The target was a Pseudomonas protein of the LprI family of lysozyme inhibitors. Its binding site combined helices bearing hydrophobic side chains with loops rich in glycine and threonine.

Target sequence: MRFYLFAFGLTALVAFQPAFAMDEEDYSATFNTCLDESKGTTRDMLSCISAETKLQDTRLNEAYQNTMATFSDLQKAKLKETQRLWIKYRDANCSLYTNATGGTIDALNTASCLLDMTKARADELSRFTEQDPSL

Starting minibinder, 75 residues: LYLSRIVIGFLFPDPESLRAFEEFAEKHPDASEESLRAFAEFLLKQADKTTDPKLAERLRAFAKNTLADIAAMNQ

All structures and changes in binding described here were predicted by computation, and none was measured.

In the starting model, the binder's opening loop lay against target Tyr97, Asn109 and Ser112, while its first helix covered a patch that included target Phe31, Leu35 and Met45. Its fourth helix stretched from target Asp36, past Gly40 and Thr42, to Gly102 and Thr104. A script chose the mutations, and each variant was built on and compared with the incumbent, the best design up to that point. Mutations always refer to the binder.

The variant Phe10→Tyr + Met73→Lys gave a gain in predicted affinity and became the incumbent. In the first helix, Tyr10 kept the ring's packing against target Leu35, Gly40 and Met45 and added hydrogen bonds to Ser38 and the backbones of Ser38 and Gly40. In the fourth helix, Lys73 traded methionine's contact with target Gly102 for a hydrogen bond to the Thr101 backbone, and binder Leu36 also met that threonine. Loops often leave backbone groups free to pair, so either mutation could have helped.

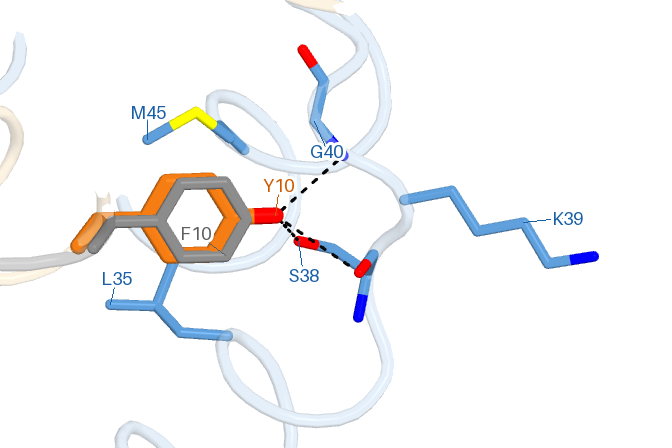
Phe10→Tyr beside target Leu35, Ser38, Gly40 and Met45, with the old side chain gray, the new one orange and target residues blue. Throughout, dashed lines are the polar contacts of just the one model drawn; the text follows the consensus of the predictions, so the two can differ.

With Tyr10→Phe + Ala31→Pro in place, predicted binding fell, and the incumbent stayed. Removing the hydroxyl preserved the ring's packing but erased the hydrogen bonds to target Ser38 and Gly40. Pro31, in a binder loop, rested on target Thr101 as alanine had, although binder Leu36 lost its contact there. The result was consistent with a useful hydroxyl, but the rigid proline may have carried its own cost.

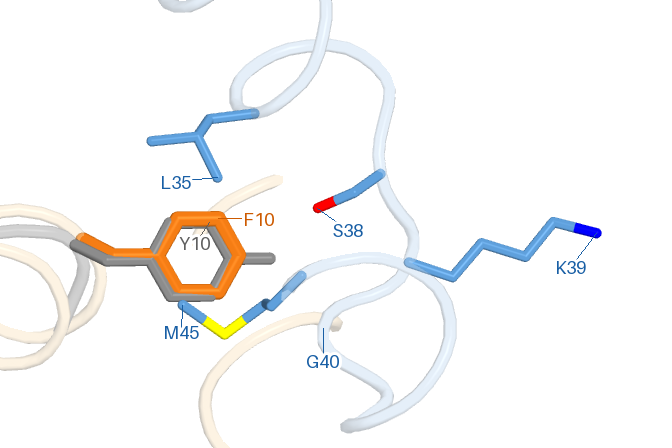
Tyr10→Phe beside target Leu35, Ser38, Gly40 and Met45.

Leu1→His + Thr66→Leu left the binder's modelled hold looser than the incumbent's. Position 1 only grazed the target with either side chain, while Leu66 in the fourth helix made fuller contact with target Ile105. Binder Tyr2, however, shifted its packing from target Tyr97 and Asn109 to Thr101, and binder Ile6 lost target Phe31. These losses may have outweighed the new contacts, including those between binder Ser4 and target Asn109.

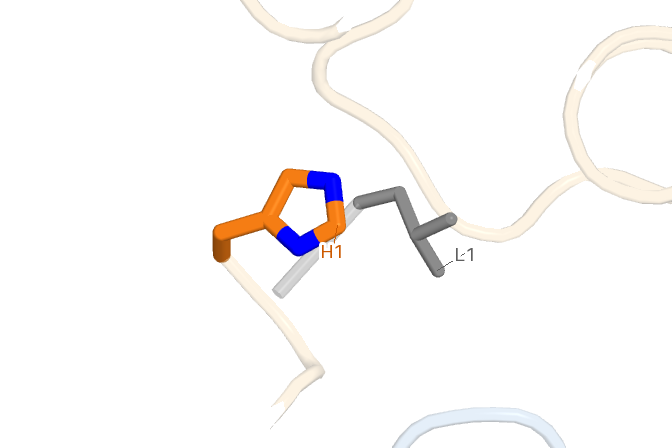
Leu1→His, with the old binder laid onto the new pose and no target residue near enough to draw.

Asn65→Asp rendered the binder more potent in predicted binding and was carried forward. From the fourth helix, asparagine had made a hydrogen bond to target Thr42. Aspartate kept it, added one to that residue's backbone and packed against it. Binder Val7 and Phe62 also gained contact with target Met45 and Thr42, respectively. A carboxylate can accept hydrogen bonds from both a hydroxyl and a backbone amide, which probably suited this end of a target helix.

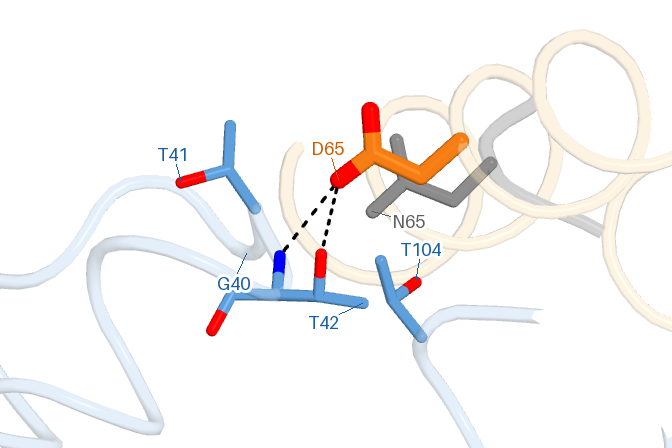
Asn65→Asp near target Gly40, Thr41, Thr42 and Thr104.

Grafting Tyr2→Arg + Phe62→Ile onto the incumbent greatly loosened its predicted grip. In the opening loop, Tyr2 had packed against target Tyr97 and Asn109 and bonded to the latter through its backbone, whereas arginine scarcely touched either. In the fourth helix, Phe62 had nestled among target Thr42, Met45, Ile105 and Leu108, a surface the smaller isoleucine only skimmed. Both rings went at once, so their shares of the loss could not be separated.

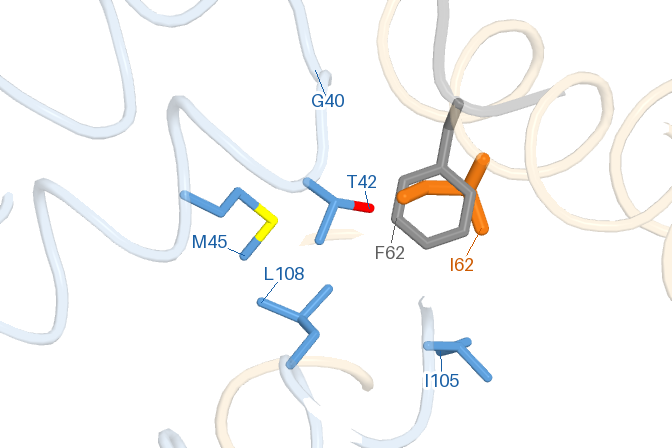
Phe62→Ile among target Thr42, Met45, Ile105 and Leu108.

The predicted affinity conferred by Leu1→Phe + Ile6→Val trailed that of the incumbent. Position 1 remained at the fringe, near target Thr101. Ile6, in the first helix, had fitted against target Tyr27, Phe31, Ile49, Ser112 and Leu115, but valine made only glancing contacts. Being one carbon shorter, it probably left this hydrophobic pocket underfilled.

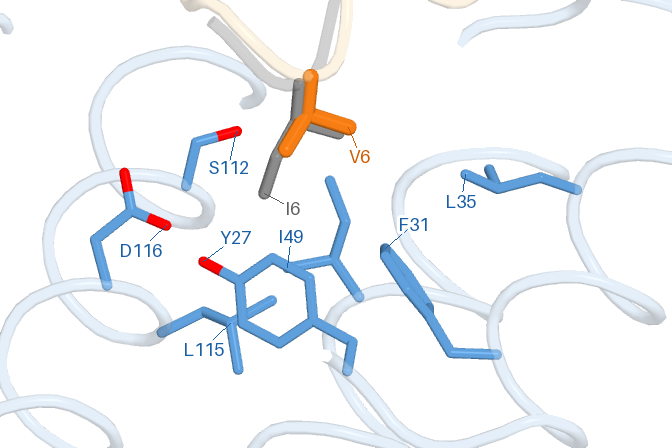
Ile6→Val among target Tyr27, Phe31, Ile49, Ser112 and Leu115.

The variant Arg5→Pro + Ala31→Gly brought a gain in predicted affinity, and both mutations joined the incumbent. Position 5 had no lasting target contact before or after, and Gly31 touched target Thr101 less than alanine had, so their own contacts did not explain the gain. Elsewhere, binder Phe39 settled against target Ile105 and binder Asp65 against target Thr41. Proline may have steadied the start of the first helix, or glycine may have let its loop relax.

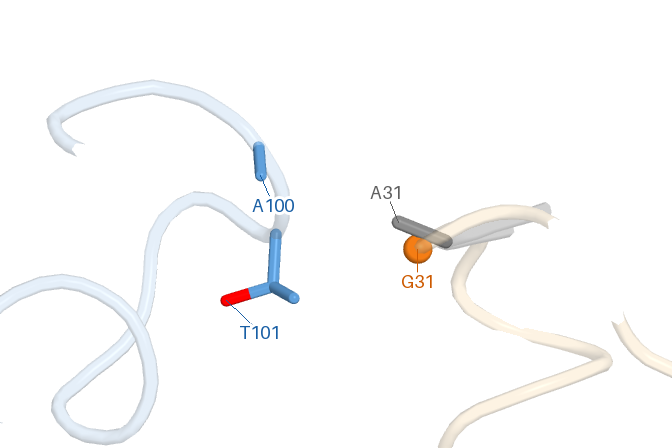
Ala31→Gly near target Ala100 and Thr101.

With Leu3→His + Tyr10→Leu in place, computed binding fell sharply. Leu10 retained only the contact with target Met45, giving up the ring's wider packing and its hydrogen bonds. In the opening loop, His3 left target Ile105 for Tyr97 and Asn109, which binder Tyr2 in turn lost. The histidine's contacts thus seemed to replace a neighbour's rather than add to them.

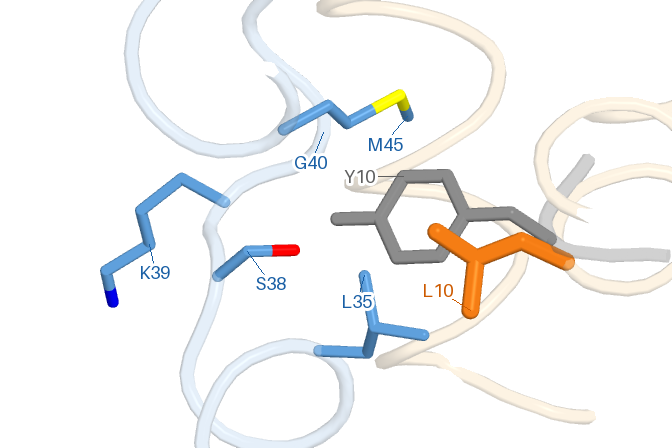
Tyr10→Leu beside target Leu35, Ser38, Gly40 and Met45.

Tyr2→Ser + Asp65→Asn left the predicted hold far looser than the incumbent's. Ser2 kept the backbone hydrogen bond to target Asn109 but had no ring to lay against it or Tyr97. Asn65 still bonded to the side chain of target Thr42, but lost the bond to its backbone and the packing on Thr41 and Thr42. Undoing the earlier gain at position 65 probably accounted for part of the drop.

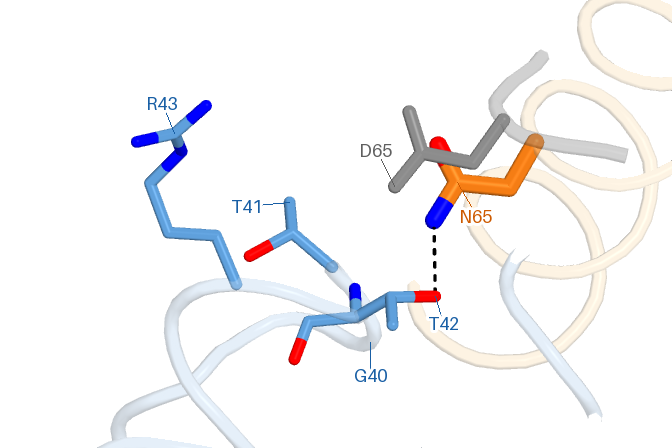
Asp65→Asn near target Gly40, Thr41, Thr42 and Arg43.

Ile6→Asp rendered the binder far less potent in modelled binding. Packing against target Tyr27, Phe31 and Ser112 gave way to a hydrogen bond with Ser112, and the new negative charge sat close to target Asp116. That bond was probably poor compensation for lost hydrophobic contact, charge repulsion and the cost of stripping water from a carboxylate.

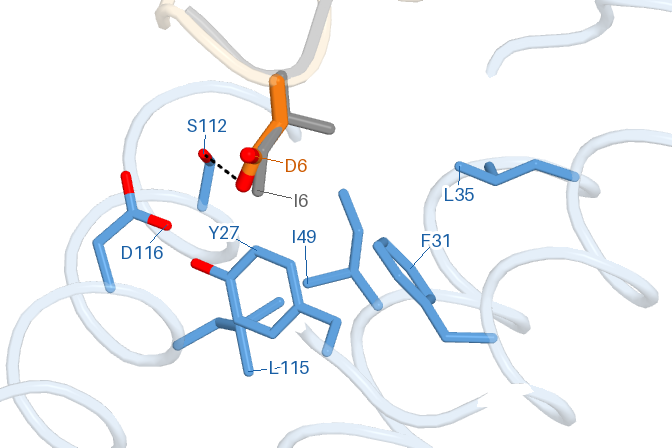
Ile6→Asp among target Tyr27, Phe31, Ser112 and Asp116.

Grafting Tyr10→Trp onto the incumbent loosened its computed grip. Tryptophan still covered target Leu35, Gly40 and Met45, but bonded to the Leu35 backbone instead of Ser38 and Gly40. Binder Arg58 also lost its salt bridge to target Asp36, and binder Phe62 its contact with target Met45. The larger ring apparently could not reproduce the hydroxyl's geometry and may have disturbed its neighbours.

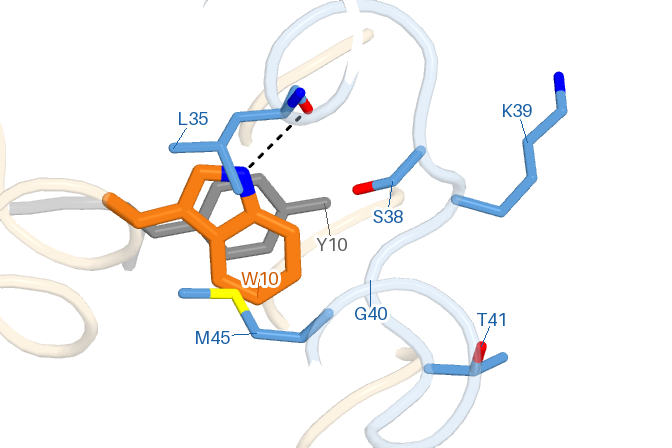
Tyr10→Trp beside target Leu35, Ser38, Gly40 and Met45.

The predicted affinity conferred by Ile6→Phe + Glu57→Lys trailed the incumbent's by a wide margin. Phe6 kept isoleucine's partners and added target Leu115, so its contacts showed no obvious fault, although the ring may have crowded the pocket. In the fourth helix, Glu57 had lain against target Lys39, and the mutation put two positive charges side by side. Repulsion was a plausible cause, but it was not tested alone.

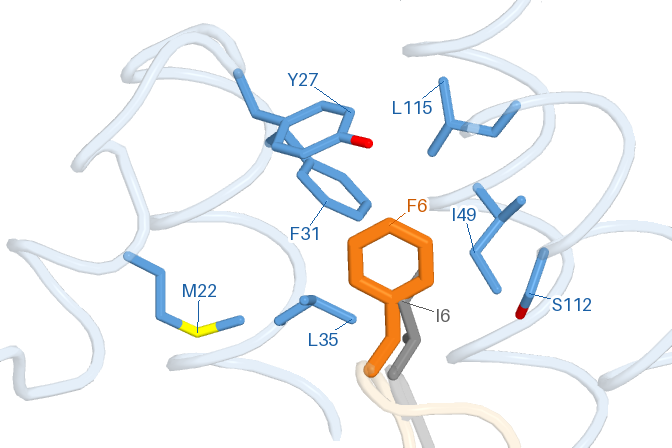
Ile6→Phe among target Tyr27, Phe31, Ser112 and Leu115.

The variant Arg58→Asn + Phe62→Lys produced a large loss of predicted affinity. In the fourth helix, Asn58 still touched target Gly40 but could not keep arginine's salt bridge to Asp36. Lys62 made hydrogen bonds to target Thr42 and the Gly40 backbone while abandoning Met45, Ile105 and Leu108. These polar contacts seemed unable to make up for a lost ion pair and lost hydrophobic packing.

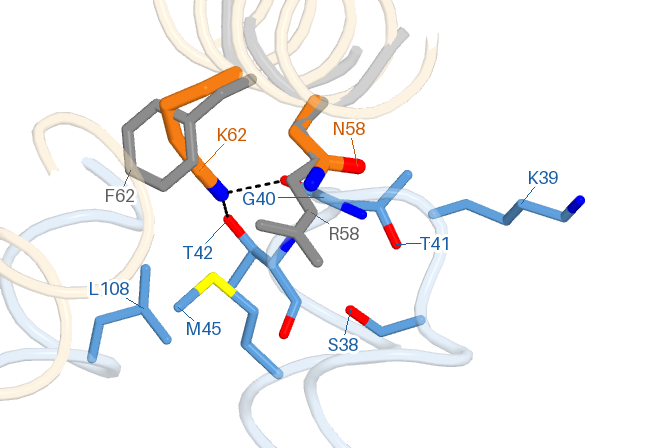
Arg58→Asn + Phe62→Lys near target Gly40, Thr42, Met45 and Leu108.

With Gly31→Val in place, predicted binding fell. Valine pressed against target Thr101, which glycine had only brushed, yet binder Leu3 and Phe39 both lost contact with target Ile105. A branched side chain in this loop may have propped the binder away from more valuable packing nearby.

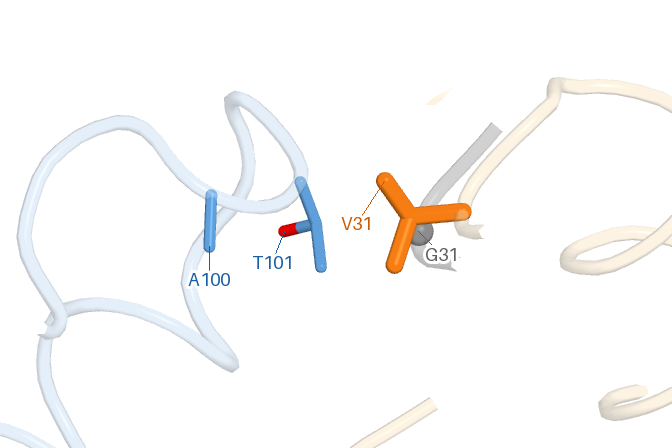
Gly31→Val near target Ala100 and Thr101.

Tyr2→Val left the modelled hold looser than the incumbent's. The backbone hydrogen bond to target Asn109 survived, but the packing against Tyr97 and Asn109 disappeared, and binder Leu3 slipped off target Ile105. Because this mutation came alone, it gave the clearest sign that the tyrosine side chain itself contributed.

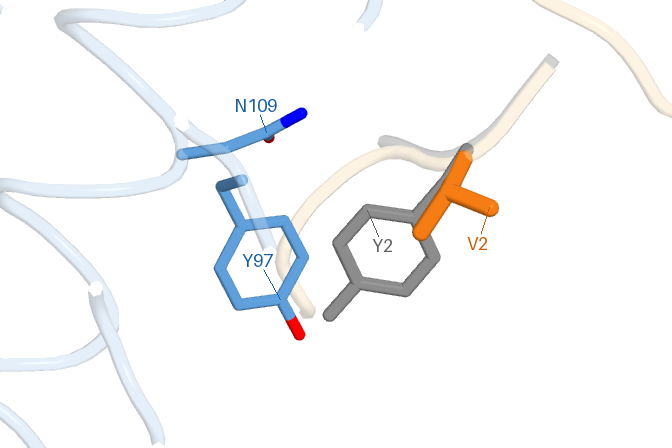
Tyr2→Val beside target Tyr97 and Asn109.

Phe39→Lys + Arg58→Ala rendered the binder far less potent in predicted binding. Phe39, in the third helix, had rested on target Ile105, and binder Arg58 had paired with target Asp36. The variant could not be placed reliably on the target, so its contacts were unknown. Putting a charge at a hydrophobic position and removing a salt bridge could each have done harm.

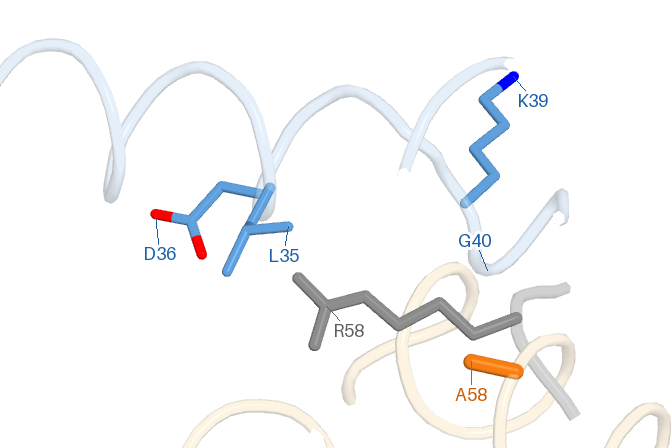
Arg58→Ala with target Leu35, Asp36, Lys39 and Gly40.

Grafting Lys54→Glu + Asp65→Glu onto the incumbent loosened its predicted grip. In the fourth helix, position 54 lost its hydrogen bond to the backbone of target Asp36, an acidic residue that glutamate might have repelled. Glu65 reproduced aspartate's contacts with target Thr41 and Thr42. Binder Val7, Glu57 and Arg58 also lost some packing, so a cost from the longer side chain at position 65 could not be excluded.

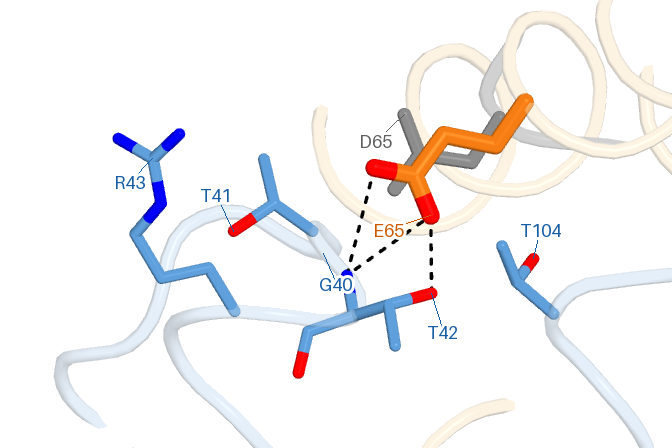
Asp65→Glu near target Thr41, Thr42, Arg43 and Thr104.

The computed affinity conferred by Leu1→Tyr + Lys73→Val lagged far behind the incumbent's. Position 1 again hardly engaged the target. Val73 stayed against target Gly102 but lost lysine's hydrogen bond to the Thr101 backbone, while binder Phe39 and Asp65 parted from target Ile105 and Thr41, respectively. Lysine may have pinned down this end of the fourth helix, although its effect was not isolated.

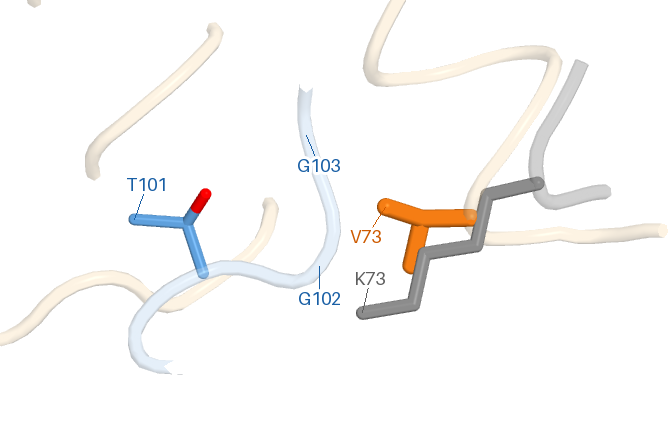
Lys73→Val beside target Thr101, Gly102 and Gly103.

The variant Ile6→Thr + Phe62→Leu showed a large loss of predicted affinity. Thr6 kept target Phe31 and bonded to Asp116 but no longer packed against Tyr27 or Ser112. Leu62 made only faint contacts and lost the backbone bond to target Gly40, while binder Val7 came away from target Met45 and Leu108. As with isoleucine at position 62, being hydrophobic seemed insufficient without the ring's size and shape.

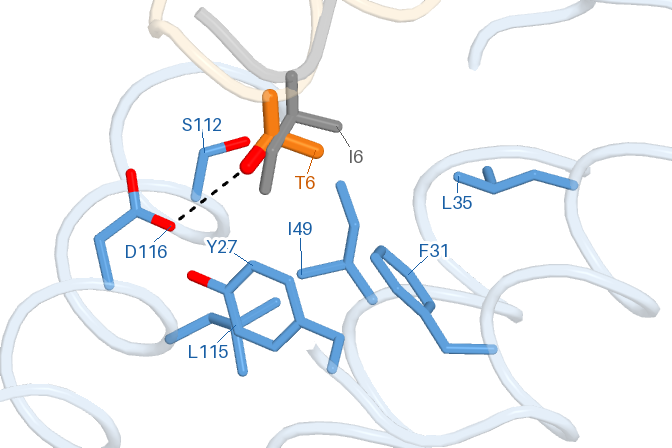
Ile6→Thr among target Tyr27, Phe31, Ser112 and Asp116.

The best design overall carried Arg5→Pro + Phe10→Tyr + Ala31→Gly + Asn65→Asp + Met73→Lys. It was predicted to bind far better than the starting design, and its interface was modelled with confidence.

Final sequence: LYLSPIVIGYLFPDPESLRAFEEFAEKHPDGSEESLRAFAEFLLKQADKTTDPKLAERLRAFAKDTLADIAAKNQ

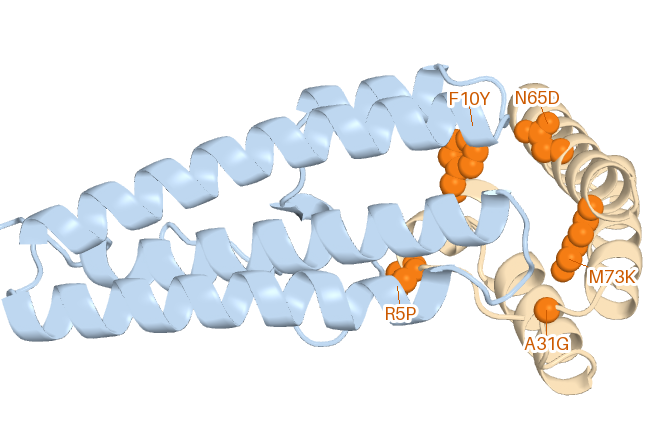
The whole final complex, with the target pale blue, the binder pale orange and side chains that differ from the start as orange spheres.

The predictions favored a closely fitted hydrophobic core. Binder position 6 did best with isoleucine against target Tyr27 and Phe31, position 62 with phenylalanine against target Met45, Ile105 and Leu108, and position 2 with tyrosine against target Tyr97 and Asn109. Binder Leu3, Val7 and Phe39 filled out this surface.

Around the core, they favored polar groups that reached the target's backbone: tyrosine at binder position 10 for target Ser38 and Gly40, aspartate at 65 for target Thr42, and lysine at 73 for target Thr101. Binder Arg58 and Glu57 complemented the charges of target Asp36 and Lys39, respectively. Support for binder positions 39, 57, 58, 62 and 73 came only from paired mutations, and the hydrogen-bonding Ser4 and Asp69 were never varied.

The predictions disfavored removing the binder's interface rings, placing charges against the hydrophobic patch and bringing like charges together. Extra bulk was no sure help either, since glycine was preferred to valine at binder position 31 and tyrosine to tryptophan at position 10. New contacts tended to pay off in the models when the existing packing around them survived.